# Reshaping a minibinder against Streptomyces DsbA

The binder covered a largely helical surface of the Streptomyces disulfide bond formation protein DsbA, where acidic side chains surround exposed hydrophobic ones. All structures here were modelled, so every effect on binding is a prediction rather than a measurement.

Target sequence: MNASAAPGPTGPARPVLDVWCDLQCSDCATALTDVRALRERYGDRLEIRLRHFPLAKHKHAYAAAQAAEEAAGQGQGWPYAEAVLARAEELGKGGEKVLLDVAGKLGLDAEEIDTALIDGRHLLAVDADEAEGKAIGVTGTPTYVIGGERLDGGKSQEGLRARIEEITDRLLAGDGSTAG

Starting binder, 73 residues: SKQRRRLRRFIRRLREIVREFKRNGGRDKERYVNLLRRAKEQMIRYFSELGDEELLEEAKRVVNELIEEIENA

In silico complex, binder last:
């Protein structure tokens, strides 16, 4: 039975790594090194999903999450989120202009990003991610969830990527039942 | 105008959110109040330089009414 992976027509469910991020958070920017390494190692065998957790202390994180949802609908969710994270300090100072500049540089429909920031189309999606994160114990960013295990991230947590790899390898081998 | 249409869509979306809150049996009141307050702050920031004070004040009043609907549910 496929549990939390993308709808699959056949075969065992693909493991899913949820990465709970605030796009104004510098620790999430640092986490991109691990995310890219995992993407390189596992390719399509591991789905890596961005989950929104905009912290109240970050004035522009809520808008950035909505912009990233719109960018995802245009096929570039992770590239957008990564580009915003690379400019997180600038986002904190300059606000939503950074979000539109990132969109333009990626060749996205920046006018639609601008409209999505104000017409509320992604408010519920961002709120749902945040509510789910709180329900499973997320209190800071980045936080990783895979195979039912929550791993609290941050610049000081050693062994995090290795633990994610261990869980991923177990799930790919079919030894662990997916919580479903 | 373009900005008036965007504001109408924003308000319509917030009304839809309040309807979902009610369909959910009025659960998670604090969560929905917080959502509307954060959306209101974003609206104010976005439209503060528009130069149409009357439109912005009307929008604030409507959002406050929606927040009260949640609080009184």
């Amino acid at each position: 039975m496929n549990a939390s992976a993308a709808p699959g027509p056949t075969g065992p469910a693909r493991p899913v790594l949820d990465v709970w991020c605030d796009l104004q958070c510098s620790d999430c920017a640092t986490a991109l090194t691990d995310v890219r390494a995992l993407r390189e190692r596992y390719g399509d065998r591991l789905e890596i999903r961005l989950r929104h957790f905009p912290l109240a202390k970050h004035k522009h994180a809520y808008a950035a999450a909505q912009a990233a949802e719109e960018a995802a609908g245009q096929g570039q969710g992770w590239p957008y989120a990564e580009a915003v994270l690379a400019r997180a300090e600038e986002l904190g100072k300059g606000g939503e202009k950074v979000l539109l500049d990132v969109a333009g540089k990626l060749g996205l429909d920046a006018e639609e990003i601008d409209t999505a920031l104000i017409d509320g189309r992604h408010l519920l999606a961002v709120d749902a991610d945040e509510a789910e994160g709180k329900a499973i114990g997320v209190t800071g960013t980045p936080t990783y969830v895979i195979g039912g295990e929550r791993l609290d991230g941050g610049k000081s947590q050693e062994g995090l990527r290795a633990r994610i790899e261990e869980i991923t390898d177990r799930l790919l081998a079919g030894d662990g039942s997916t919580a479903g | 105008s373009k900005q008036r249409r965007r504001l109408r869509r924003f308000i319509r979306r917030l009304r839809e959110i309040v309807r979902e809150f009610k369909r959910n049996g009025g659960r998670d009141k604090e969560r929905y109040v917080n959502l509307l307050r954060r959306a209101k702050e974003q609206m104010i920031r976005y439209f503060s330089e528009l130069g149409d004070e009357e439109l912005l004040e009307e929008a604030k009043r409507v959002v406050n009414e929606l927040i009260e609907e949640i609080e009184n549910a």

The binder's first helix ran past target E111, D114, I118 and D119 toward L123 and L124. Its second reached target Y62, Q66 and D127. Each variant was compared with the parent, the best design up to that point.

## R13N and N34D

Following R13N and N34D, the binder was predicted to bind more tightly. In helix 1, R13 had rested against target G120. N13 hydrogen-bonded to the target's D119 backbone and fitted against D119, G120 and R121. A short, neutral side chain plausibly suited this loop, which carries its own positive charge. Position 34 made no lasting contact either way, though neither change was tested alone. Both were carried forward.

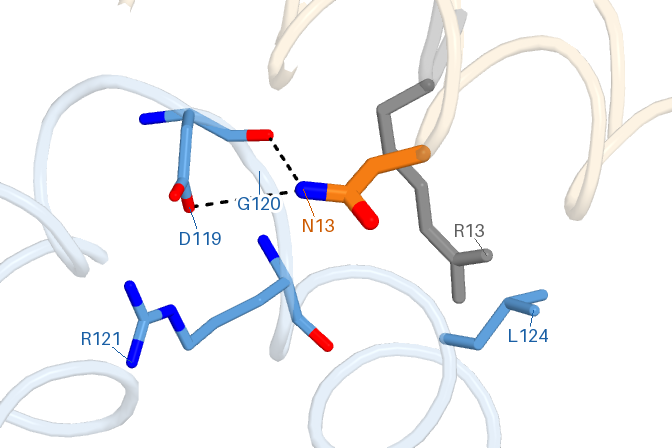
R13N beside target D119, G120 and R121, with the old side chain gray, the new one orange and target residues blue. Each close-up shows one of several predicted models, with close polar atoms joined by dashes; the text follows the consensus of the predictions, so the two can differ.

## R38K and A39L

On this prediction, R38K and A39L would make binding much weaker. In helix 2, K38 lay against target Y62 as arginine had. A39 had only grazed target L123, whereas L39 pressed against L123 and G120. The added bulk may have crowded the loop, but the contacts alone did not explain the loss.

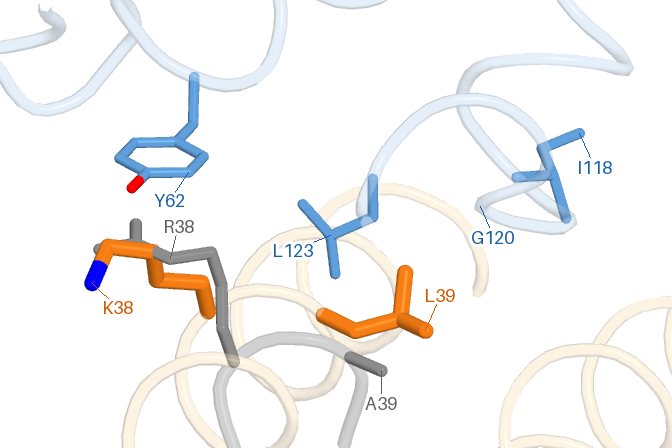
R38K and A39L near target Y62, G120 and L123.

## R31Q and L35R

The predicted outcome of R31Q and L35R was a large loss. In the parent's helix 2, R31 formed a salt bridge with target D127, and L35 lay against L123 and D127. The variant could not be placed reliably on the target, so its contacts were unknown. Removing a charge pair and a hydrophobic side chain together may have undermined this end of the interface.

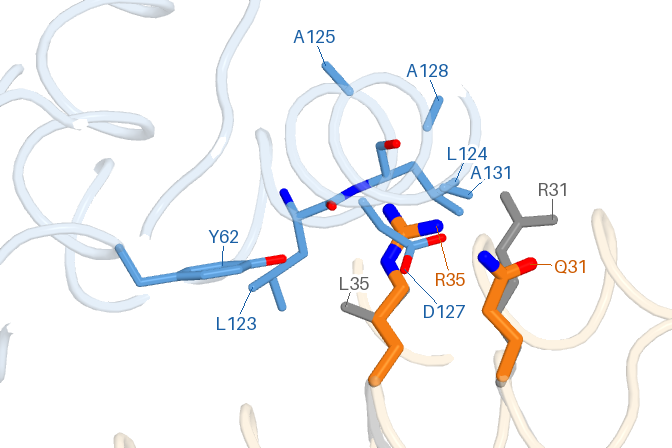
R31Q and L35R, laid onto the earlier design's pose, near target L123 and D127.

## I11A and Q42P

With I11A and Q42P, the binder was expected to hold the target more tightly. Position 11 in helix 1 had no persistent contact before or after. In helix 2, P42 exchanged glutamine's hydrogen bond to target Q66 for contact with I118, and binder R38 gained contact with target L123. Proline can bend a helix and may have reseated this one, although I11A could also have contributed. Both changes joined the parent.

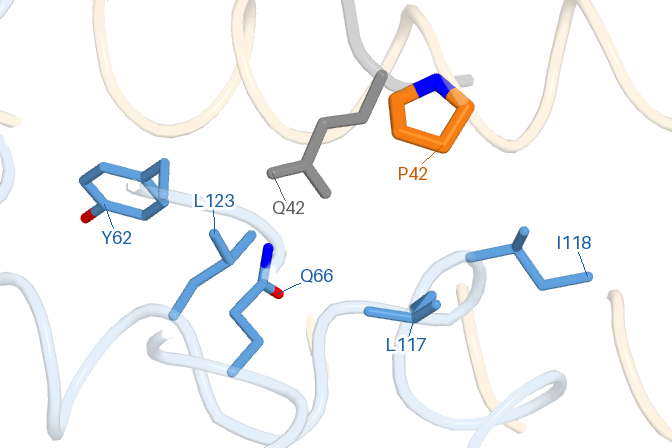
Q42P near target Q66, L117 and I118.

## L7F and L50A

On this prediction, L7F and L50A would leave binding about the same. Neither position, one in each helix, engaged the target consistently before or after. Binder E16 gained contact with target L124, without evident benefit, and the parent stayed.

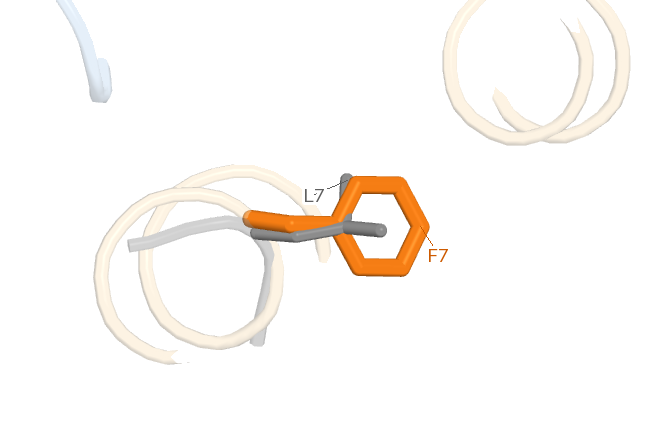
L7F, with no target residue close enough to be drawn.

## K2R and R9M

The computed outcome of K2R and R9M was essentially no change. At the start of helix 1, R2 preserved lysine's salt bridge with target E111. R9 had paired with target E112 and touched D119, but also sat near the positive R121. M9 merely brushed D119, so lost attraction and relieved repulsion may have offset each other.

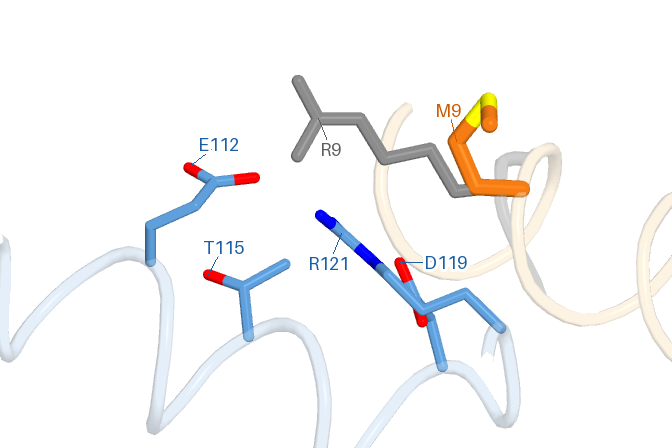
R9M near target E112, D119 and R121.

## K2R and R9W

After K2R and R9W, the binder was predicted to bind about as tightly as the parent. R2 again paired with target E111, while W9 gave up the E112 salt bridge and scarcely reached D119. Binder R6 also lost its links to target D114 and T115, suggesting that this edge of the interface was forgiving.

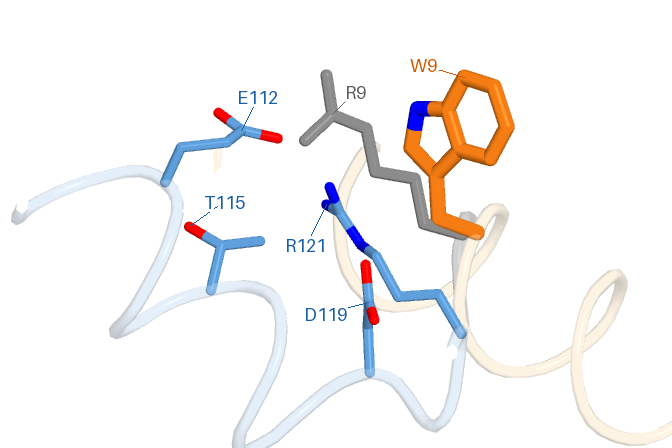
R9W near target E112, T115 and D119.

## R6K and P42F

In the model, R6K and P42F would make binding weaker. K6 retained arginine's salt bridge with target D114 and its contacts with T115 and I118, but lost the hydrogen bond to T115. F42 left target I118 for Y62 and A63. Binder R38 lost target L123, and binder R45 came near the like-charged target K59. The large ring may have displaced helix 2.

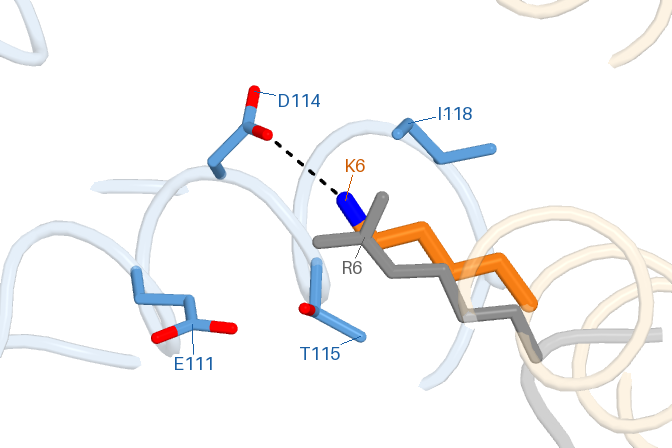
R6K near target D114, T115 and I118.

## R9Y and L35A

The predicted result of R9Y and L35A was a loss. Y9 still touched target D119 but could not keep the E112 salt bridge. A35 hardly reached target L123 and D127, which leucine had covered. Since other replacements of R9 had been tolerated, the shortened side chain at 35 was the likelier cause.

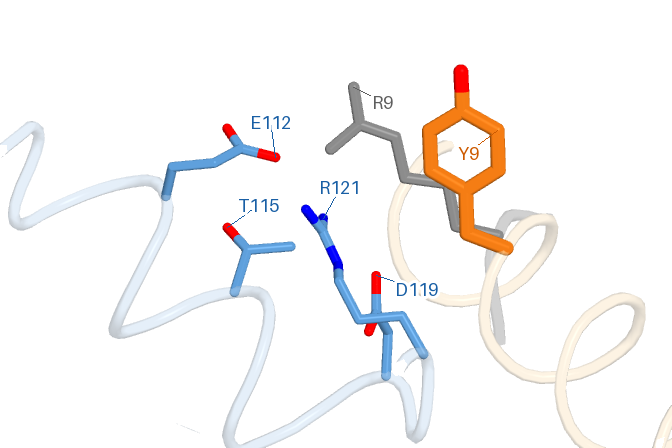
R9Y near target E112, D119 and R121.

## R6I and P42Q

Following R6I and P42Q, the binder was expected to bind much as the parent did. I6 kept only the contact with target T115, giving up D114 and I118. Q42 traded I118 for hydrogen bonds to target Q66 and the L117 backbone. This tempered any case for proline alone having produced the earlier gain.

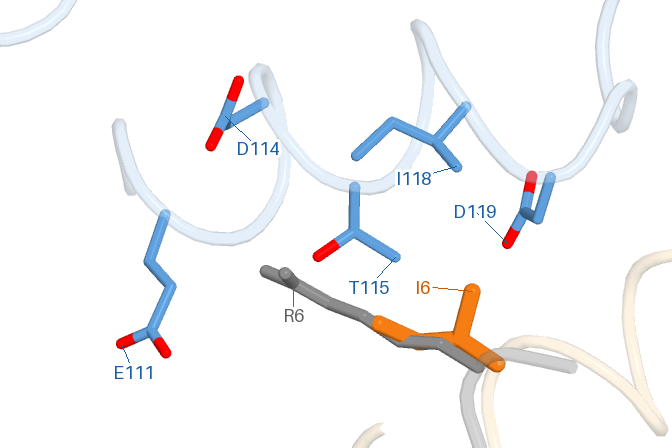
R6I near target D114, T115 and I118.

## R9A and P42A

On this prediction, R9A and P42A would make little difference to binding. A9 retained contact with target D119 without the E112 salt bridge. A42 lost I118 and only skimmed target L117. Neither position appeared to need a large side chain.

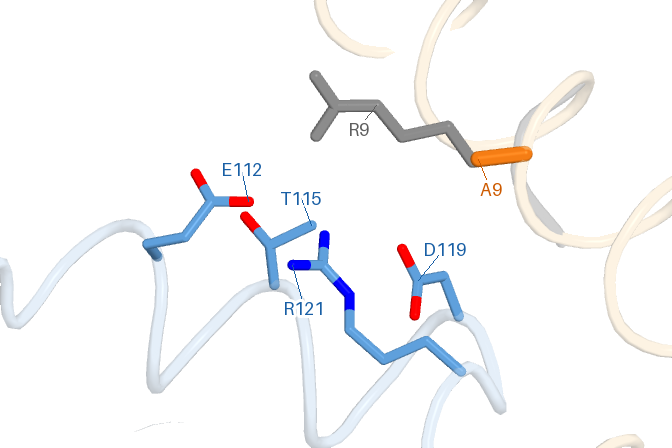
R9A near target E112, D119 and R121.

## N13S and M43I

The modelled outcome of N13S and M43I was no appreciable change. S13 lost asparagine's hydrogen bond to the target's D119 side chain but bonded to the backbone of D119 and R121. In helix 2, I43 kept methionine's contact with target I118 while losing D119. Both replacements preserved the general chemistry, small and polar at 13 and hydrophobic at 43.

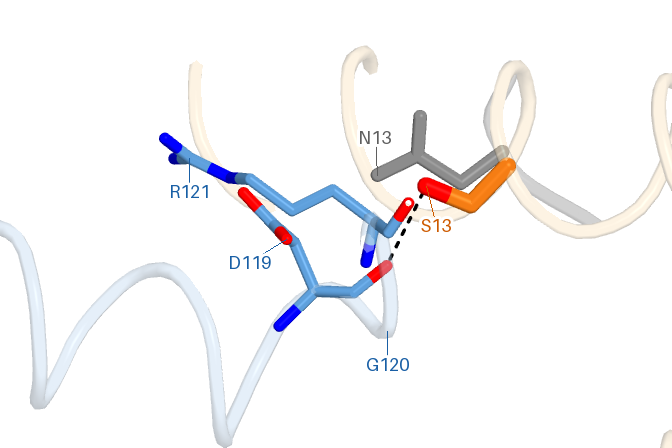
N13S beside target D119, G120 and R121.

## K2H and A39D

Following K2H and A39D, the binder was predicted to bind far less tightly. H2 lost the salt bridge to target E111. D39 pushed against target L123, which alanine had only grazed, and binder R38 lost that contact. A carboxylate is costly to bury against leucine, and both larger residues tried at 39 had now accompanied large losses, although neither was tested alone.

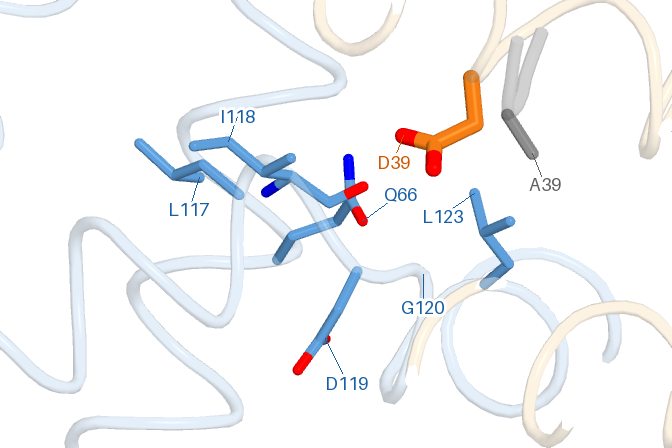
A39D near target I118, G120 and L123.

## N13R and L35I

On this prediction, N13R and L35I would make binding much weaker. R13 kept the hydrogen bond to the target's D119 backbone but lost the one to its side chain and brought positive charge beside target R121. I35 touched target D127 but no longer L123. Charge repulsion and the poorer reach of branched isoleucine could both have contributed.

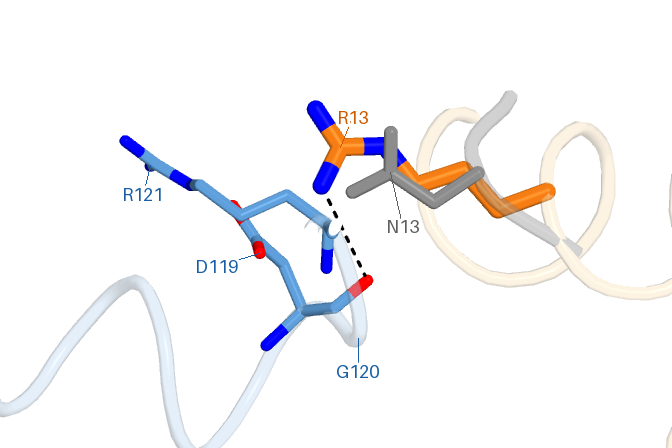
N13R beside target D119, G120 and R121.

## E16L and M43K

The computed outcome of E16L and M43K was a large loss. In helix 1, position 16 only brushed target L124 with either residue. K43 kept contact with target I118, lost D119 and hydrogen-bonded to the L117 backbone. That bond may not have repaid the cost of placing a charge against a hydrophobic patch.

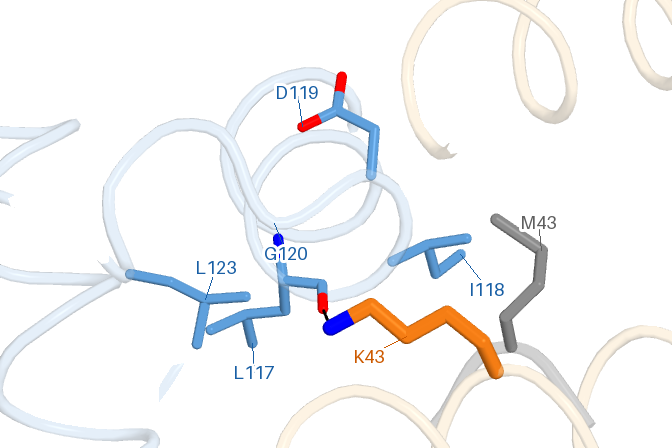
M43K near target L117, I118 and D119.

## R6K and E16L

With R6K and E16L, the binder was predicted to bind about as tightly as the parent. K6 here only rested against target T115, losing D114 and I118, and L16 again hardly met L124. Tolerance of this pair pointed to P42F and M43K as the likelier causes of the losses in which these changes had appeared.

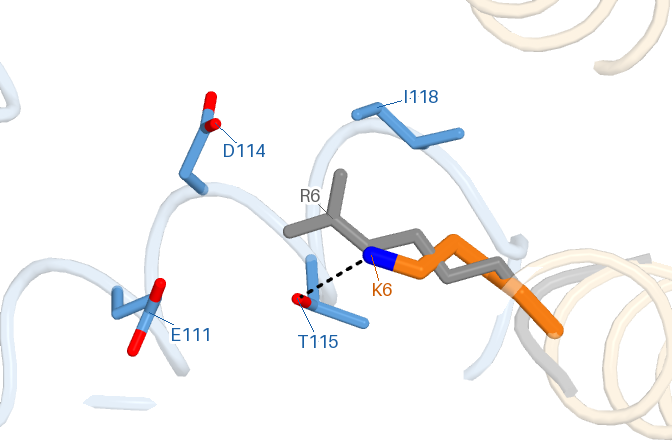
R6K near target D114, T115 and I118.

## The resulting design

The best design combined I11A, R13N, N34D and Q42P. It was predicted to bind far better than the starting binder, with a confidently modelled interface.

Final sequence: SKQRRRLRRFARNLREIVREFKRNGGRDKERYVDLLRRAKEPMIRYFSELGDEELLEEAKRVVNELIEEIENA

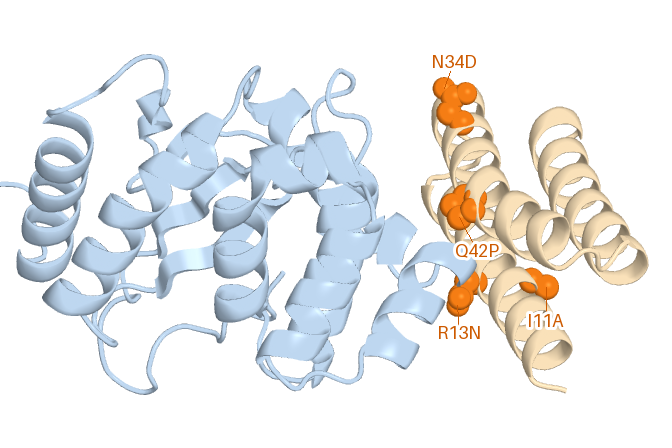
The final complex, with the target pale blue, the binder pale orange and side chains that differ from the start as orange spheres.

## What this target wants

Because changes came in pairs, these preferences are inferences. The predictions favor a small, neutral hydrogen-bonding residue, asparagine or serine, at binder position 13, facing the target's D119 to R121 stretch. They favor leucine at 35 against target L123, alanine at 39, and methionine or isoleucine at 43 against target I118. Proline, glutamine and alanine all appeared acceptable at 42.

Binder R31 and R38, facing target D127 and Y62, are best retained, though their separate contributions were unresolved. Binder F10, I17, E20 and Y46 completed the interface but were never varied. Positions 6, 9 and 16 tolerated substitution, and position 2 accepted lysine or arginine opposite target E111.

The predictions argue against arginine at 13, replacing leucine at 35, bulk or negative charge at 39, a large aromatic ring at 42 and positive charge at 43.